Nanobody replacements against a nucleotidyltransferase substrate binding protein

A surface that mixes acidic side chains, hydrophobic groups and exposed backbone asks a binder to cover the greasy parts without stranding the polar ones. Such a site lies among the helices and loops of this target, a nucleotidyltransferase substrate binding protein from Deinococci, or possibly one domain of it. All structures here are computed, and each verdict rests on a predicted interface score rather than a measured affinity.

Target: MDRLAQRISIAHRALETLAELPLGSSADTVIRDAAIQRFEYTLEAVWKAAQLYFRECEGIDLASPKSPKGVVRACYEVGILTEAEGRWGMQMVDDRNSTAHTYNEELAKAIFSRLPEHLALMRRLLEALGRNA

Starting nanobody: EVQLVESGGGLVQAGESLRLSCAASGSISSFNVLGWYRQPPGKQREGVAAILSDGSLHYAESVKGRFAISKANAKNTVYLQMNSLRPEDTAVYYCKVARGGKQYWGQGTQVTVSS

Co-folded model of the target and the binder:
């Protein structure tokens, strides 16, 4: 149980590093690359917190083979996310999977343009995990 | 709007069995998740067993092989069969049903297992 609070805290700290970047503006490639990297770390931390939450608080083991989209679907099913939030979460996972190809300028710009909404969803999810723990 | 009432708790000795029931005021077939949760004394609430929308059953590691979740849609009731009870199973047990962004919880029923 203290492990879950620690995981949520770690994820919040990661989220704040992303939140401090100027996500709502046209950014040079340095800012954009930093934002995408921080998105990667933040989502990984949120993912770990969610998996522990399910095992300890819901009695549902989302361990291997785990699907990032499976975690989003589970959040929707247990009542943590609304249907609309679940759909946006699927886009967020697709963007995370695409970050390996951000040498592609158009893809990097597209992902960057969605980061404010991803940030909001991740913040909403972390708050819900803490409230439901 | 949905009301859940748990029953079947009580005081038992280690090794004995109990069956908990959770009666819902509406159709349980309309929910994505049906589950049992427990809060041991001085500890956080933890998940015990769940039925997901695909019909799959999930159990906390500490209860696998001893507890069984089931439902009767015609009776709008969720059950938890608890066998081989141990003192560490002592807790208030809650049922929950969930759909979308809404969760509905029962008031809880006390289970106390003495050694």
């Amino acid at each position: 149980m203290d492990r879950l609070a620690q995981r949520i805290s770690i994820a919040h700290r990661a989220l704040e590093t992303l939140a401090e970047l100027p996500l709502g503006s046209s950014a040079d490639t340095v800012i954009r690359d930093a934002a995408i990297q921080r998105f990667e770390y933040t989502l990984e931390a949120v993912w770990k917190a969610a998996q522990l939450y399910f095992r300890e608080c819901e009695g549902i083991d989302l361990a291997s083979p785990k699907s990032p989209k499976g975690v989003v679907r589970a959040c929707y099913e247990v009542g943590i996310l609304t249907e609309a939030e679940g759909r946006w979460g699927m886009q967020m996972v697709d963007d995370r999977n695409s970050t390996a190809h951000t040498y592609n300028e158009e893809l990097a710009k597209a992902i960057f343009s969605r980061l404010p909404e991803h940030l909001a969803l991740m913040r909403r999810l972390l708050e819900a995990l803490g409230r439901n723990a | 709007e949905v009301q859940l009432v748990e029953s079947g708790g009580g005081l038992v000795q280690a090794g004995e069995s109990l069956r908990l029931s959770c009666a819902a005021s509406g159709s349980i077939s309309s929910f994505n998740v049906l589950g049992w949760y427990r809060q041991p004394p001085g500890k956080q609430r933890e998940g015990v067993a769940a039925i997901l929308s695909d019909g799959s059953l999930h159990y906390a590691e500490s209860v696998k092989g001893r507890f069984a979740i089931s439902k009767a849609n015609a009776k709008n009731t969720v059950y938890l069969q608890m066998n081989s009870l141990r003192p560490e199973d002592t807790a208030v047990y809650y049922c929950k049903v969930a759909r979308g962004g809404k969760q509905y919880w029962g008031q809880g029923t006390q289970v106390t297992v003495s050694s």

Numbering runs sequentially along each chain, not by an antibody scheme. Replacements are always in the binder, and each design is built on and compared with the incumbent, the best so far.

The first design is S53N+Y59W. In CDR2, S53 hydrogen-bonds to target E77, while Y59 grazes target G59. Predicted affinity is lower, and no reliable binding pose emerges. The longer asparagine may miss serine's hydrogen bond, but the two replacements cannot be judged separately.

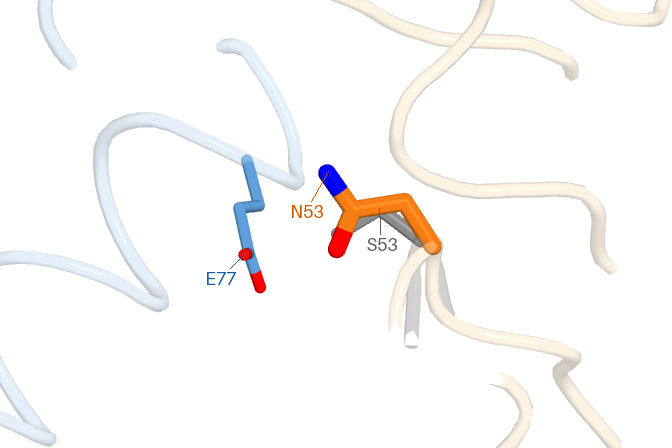
S53N beside target E77, with the old side chain gray, the new one orange and target residues blue. The close-ups each come from a single predicted structure, whose polar contacts are dashed; a bond that most other predictions lack is treated as absent in the text.

N32D alters a CDR1 residue that rests against target E77. The modelled interface improves, making this the incumbent. D32 still lies against E77, and the like charges do not explain the gain. It may come from new hydrogen bonds elsewhere: binder K96, G100 and G101 reach the backbone of target V78, Y76 and L81, respectively, although binder Q103 loses its bond to V78.

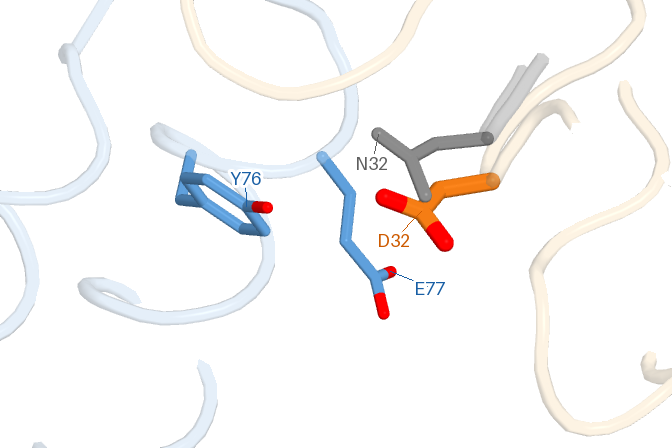
N32D with target Y76 and E77.

G100A+G101L replaces both CDR3 glycines that now bond, backbone to backbone, with target Y76 and L81. The predicted effect is strongly negative, and the binder's placement becomes uncertain. Glycine allows backbone angles that other residues resist, and at least one of these positions may need that freedom.

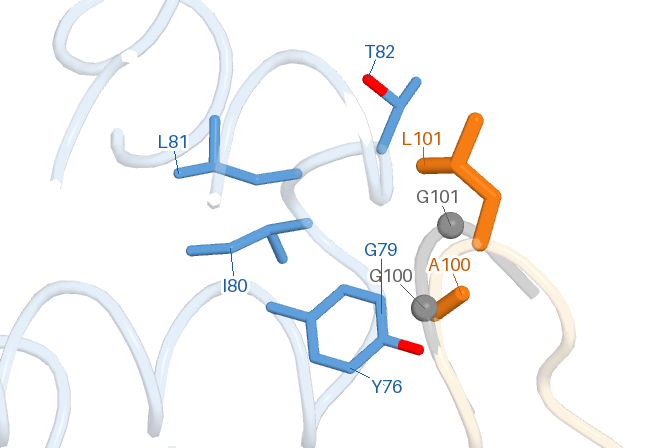
G100A+G101L with target Y76 and G79 through T82.

A50M lengthens a CDR2 side chain that touches target I60. This is predicted to destabilize the complex greatly, leaving no dependable pose. Methionine is a reasonable partner for isoleucine, so shape is a likelier problem than polarity.

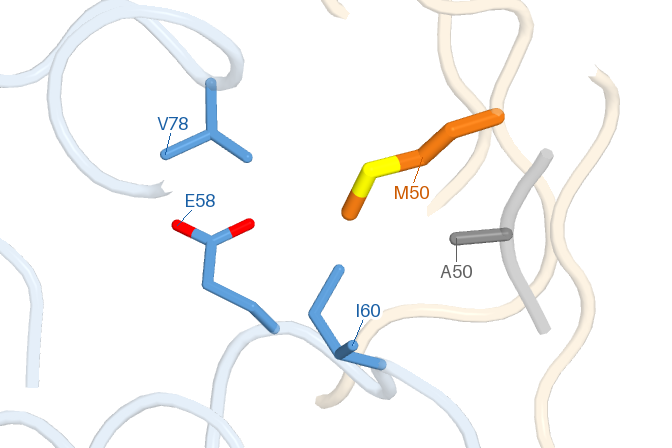
A50M with target E58, I60 and V78.

L52F puts an aromatic ring on another CDR2 residue lying against target I60. Predicted affinity is much lower, and the model settles on no clear pose. The rigid ring may be hard to accommodate among its present neighbors.

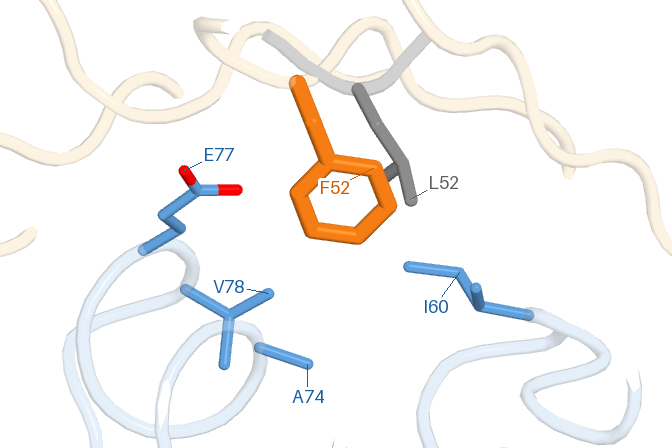
L52F with target I60, A74, E77 and V78.

H58K changes the third CDR2 residue in contact with target I60. The modelled interface deteriorates sharply and cannot be placed with confidence. A flexible, charged lysine probably covers this hydrophobic side chain less well than a flat histidine ring.

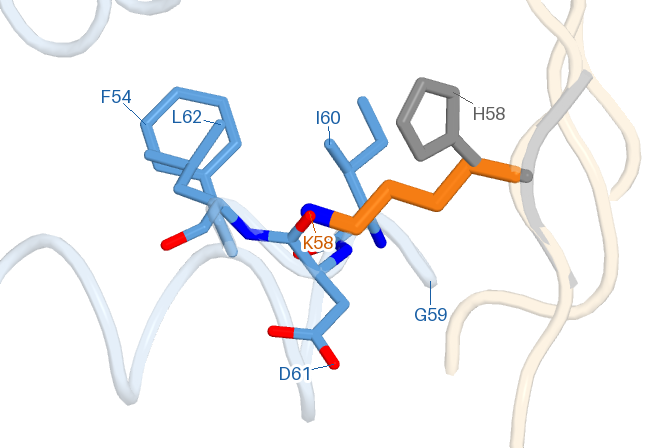
H58K, overlaid on the incumbent's pose, with target F54 and G59 through L62.

V33G removes a CDR1 side chain that leans on target E77 and V78. The design is predicted to bind more tightly and becomes the incumbent. G33 makes a backbone-to-backbone hydrogen bond with E77, binder L52 and S53 add contacts to that glutamate, and D32 meets target Y76. The backbone bonds of binder G100 and G101 disappear. Removing valine seems to let CDR1 and CDR2 settle closer to the target helix.

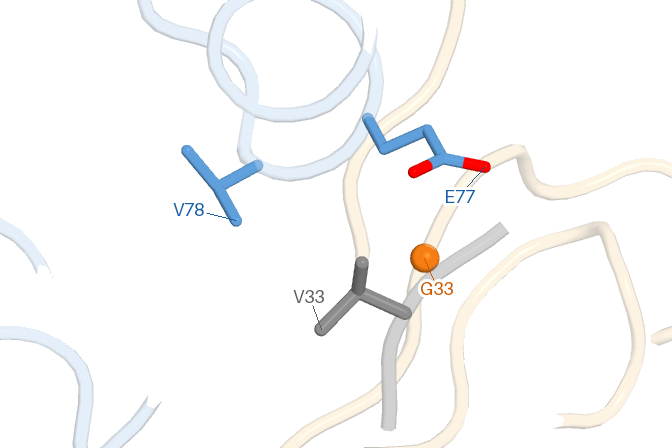
V33G with target E77 and V78.

Y59V shrinks the CDR2 tyrosine that skims target G59. Predicted affinity is essentially unchanged, and the incumbent stays. Valine makes the same marginal contact, suggesting that the ring contributes little.

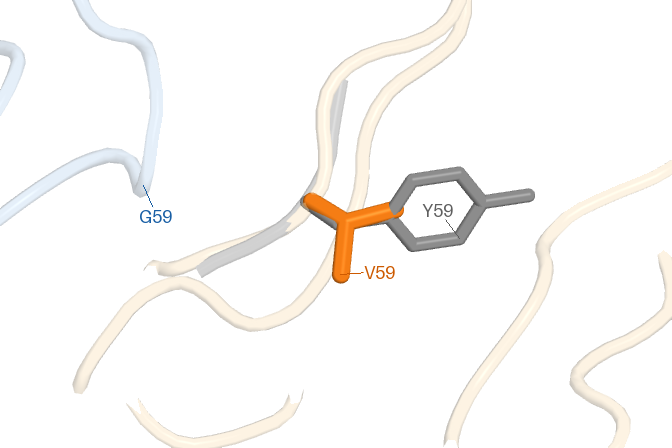
Y59V with target G59.

L52W+Q103L changes two loops. L52 touches target I60 and E77, while Q103 in CDR3 lies on target G79 and hydrogen-bonds to target N132. The predicted effect is heavily negative, with no trustworthy pose. Tryptophan may be too large, and leucine cannot make glutamine's hydrogen bond, so either could be responsible.

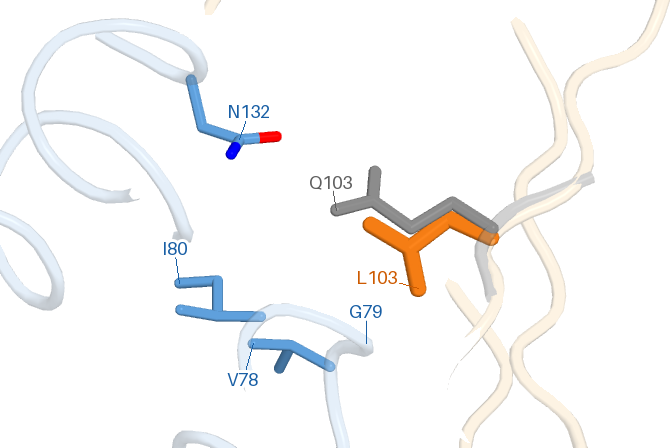
Q103L, overlaid on the incumbent's pose, with target V78, G79, I80 and N132.

K102W replaces a CDR3 lysine that only brushes target G79. The design is predicted to bind more weakly. Tryptophan gains no real contact, and binder L52 loses touch with target I60. The contacts do not explain how that distant change arises.

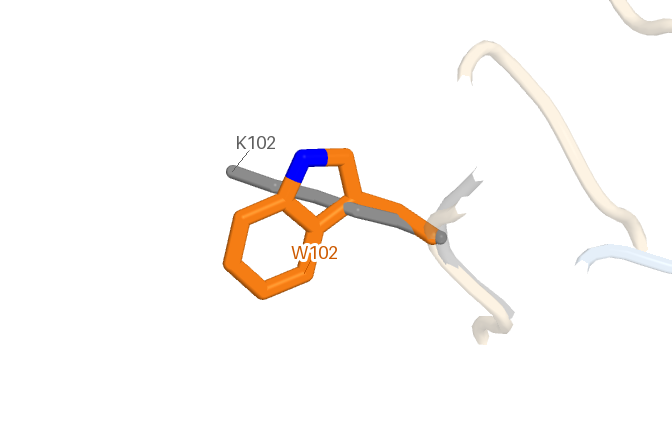
K102W, with no target residue close enough to be drawn.

Q103Y changes, on its own, the glutamine that contacts target G79 and N132. Predicted affinity falls steeply, and the pose is unresolved. Tyrosine can hydrogen-bond, but its rigid ring probably cannot put a polar group where glutamine does.

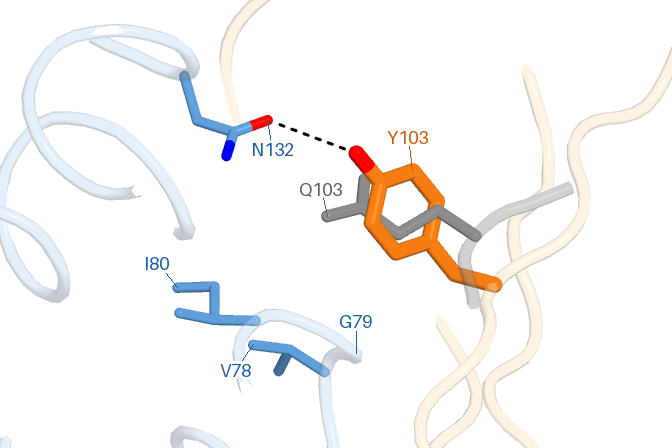
Q103Y with target V78, G79, I80 and N132.

A98Q enlarges a CDR3 residue whose methyl group sits against target V78. The modelled interface deteriorates badly, and no convincing pose remains. A longer, polar side chain plausibly crowds this close hydrophobic contact.

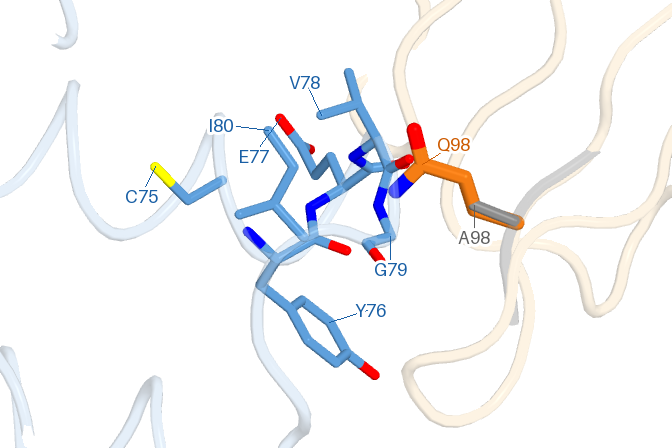
A98Q, overlaid on the incumbent's pose, with target C75 through I80.

A98K puts a positive charge at the same contact with target V78. It is predicted to destabilize the complex severely, again without a clear pose. Despite the acidic residues at this site, both results suggest that position 98 suits something small and nonpolar.

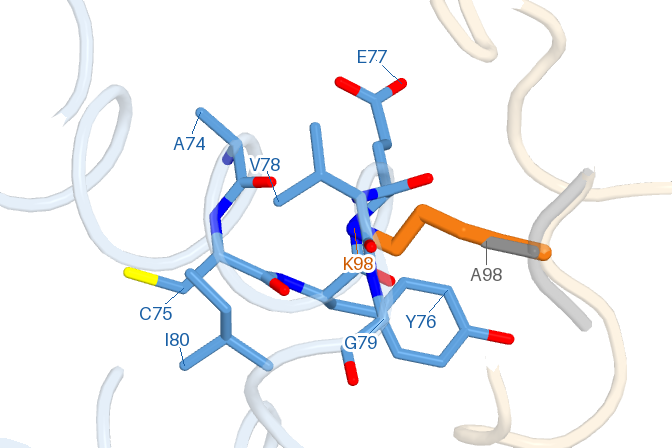
A98K, overlaid on the incumbent's pose, with target A74 through I80.

G101Y adds a ring where CDR3 passes lightly over target G79, L81 and T82. Predicted affinity is far lower, even though tyrosine packs against T82. Together with G100A+G101L, this suggests that the loop needs glycine's flexibility or small size at position 101.

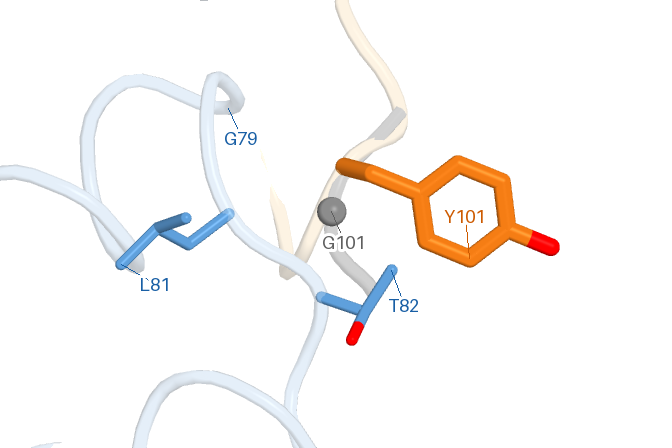
G101Y with target G79, L81 and T82.

A50W+K102F introduces two aromatics, where A50 touches target I60 and K102 grazes target G79. The predicted effect is negative. W50 contacts target I60 and V78 and hydrogen-bonds to the backbone of target E58, while F102 finds no lasting partner. Meanwhile, the binder loses the G33 backbone bond to target E77, the K96 salt bridge to E58 and the Q103 bond to target N132. A large residue can evidently fit at position 50, but this pair seems to displace more valuable contacts than it adds.

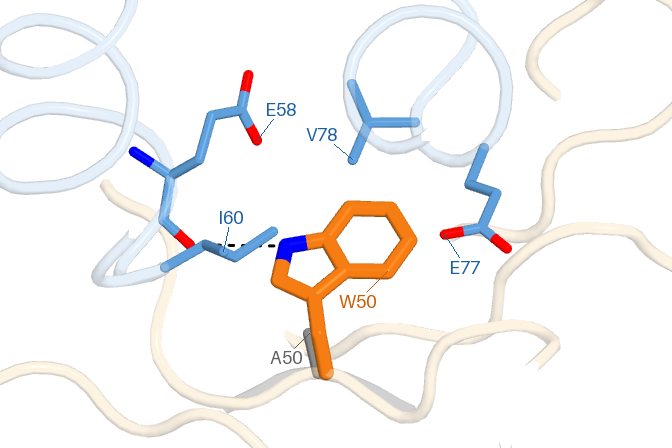
A50W with target E58, I60, E77 and V78.

D32N+L52F restores the original asparagine and revisits phenylalanine. In the incumbent, D32 hydrogen-bonds to target Y76 and rests on Y76 and E77, while L52 touches target I60 and E77. The pair is predicted to stabilize the complex and becomes the incumbent. N32 adds a bond to the Y76 backbone, and F52 extends the packing to target A74. Binder G33 gains another bond to E77 and S53 one to target R73, while A50 leaves I60.

L52F was very unfavorable earlier, when the binder carried D32 and V33. Glycine at 33 may have made room for the ring, and asparagine removes a negative charge beside target E77, but neither replacement can take the credit alone.

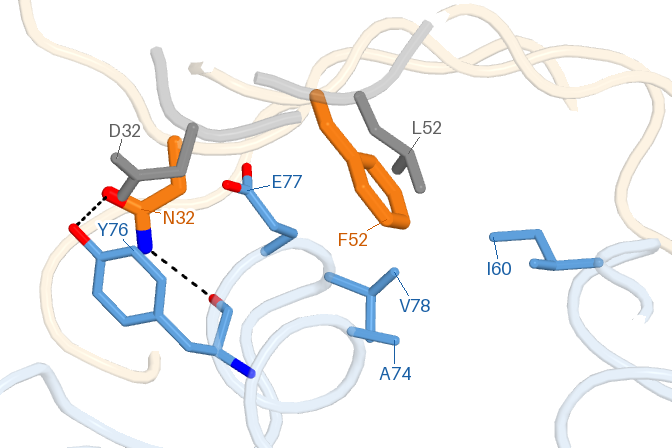
D32N+L52F with target I60, A74, Y76, E77 and V78.

G33S adds a small side chain to the glycine whose backbone hydrogen-bonds to target E77. Predicted affinity is lower. Serine bonds to the E77 backbone and binder F52 gains contact with target V78, but glycine's own backbone bonds are gone. As with valine, a side chain here appears to obstruct close approach.

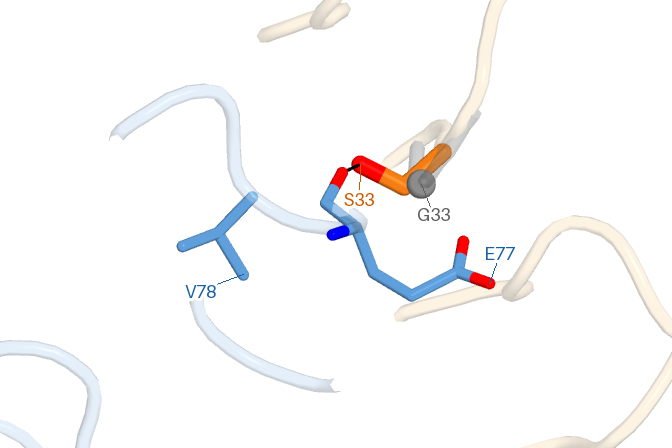
G33S with target E77 and V78.

G100D replaces a CDR3 glycine that now only skims target T82. The predicted effect is neutral, so the replacement is not kept. Aspartate packs against T82 and hydrogen-bonds to the backbone of target E83, perhaps just offsetting the cost of confining a charged group.

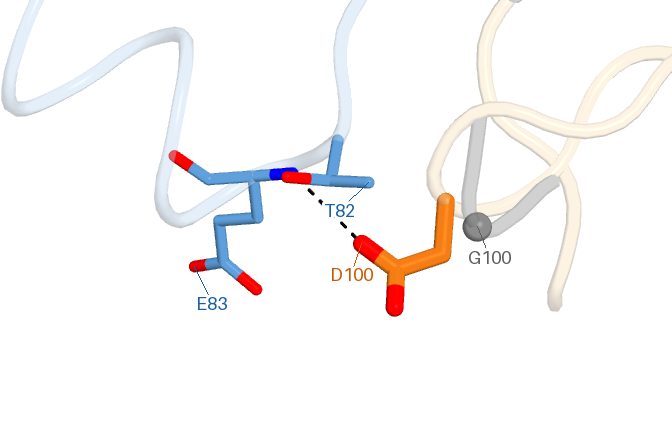
G100D with target T82 and E83.

The best design overall is the incumbent produced by D32N+L52F. Because position 32 has returned to asparagine, it differs from the start only by V33G+L52F. Its interface is confidently modelled, and its predicted affinity is far higher than the starting nanobody's.

Final nanobody: EVQLVESGGGLVQAGESLRLSCAASGSISSFNGLGWYRQPPGKQREGVAAIFSDGSLHYAESVKGRFAISKANAKNTVYLQMNSLRPEDTAVYYCKVARGGKQYWGQGTQVTVSS

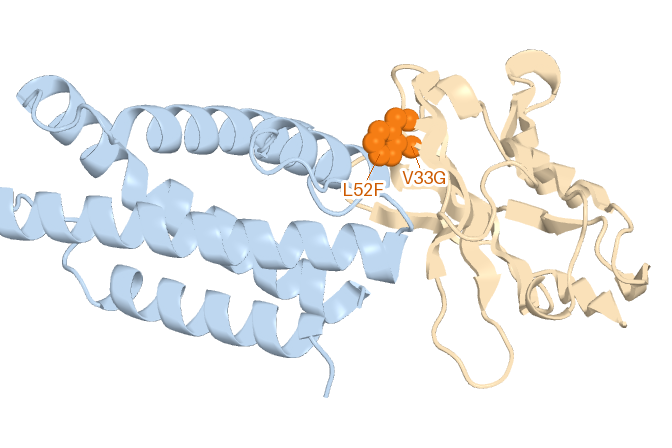
The final complex, with the target pale blue, the binder pale orange and side chains that differ from the start as orange spheres.

The predictions favor a close fit around target Y76, E77 and V78. On the binder, that means glycine at 33 for backbone bonding, a small nonpolar alanine at 98, and asparagine at 32 together with phenylalanine at 52, a ring favored only in the presence of N32 and G33. F52 and H58 cover target I60.

Polar contacts complete the modelled interface. Binder S53 bonds to target R73 and E77, and Q103 to target N132. Binder D54 forms a salt bridge with R73, Y37 and K96 hold target E58, and G47 pairs with the backbone of target C57, though these four binder positions were never varied.

The predictions argue against side chains at 33, bulk at 50, 101 or 102, long polar residues at 98, lysine at 58 and the loss of glutamine at 103. Positions 59 and 100 each tolerate a replacement without benefit. New contacts count for little here if they displace the existing hydrogen bonds.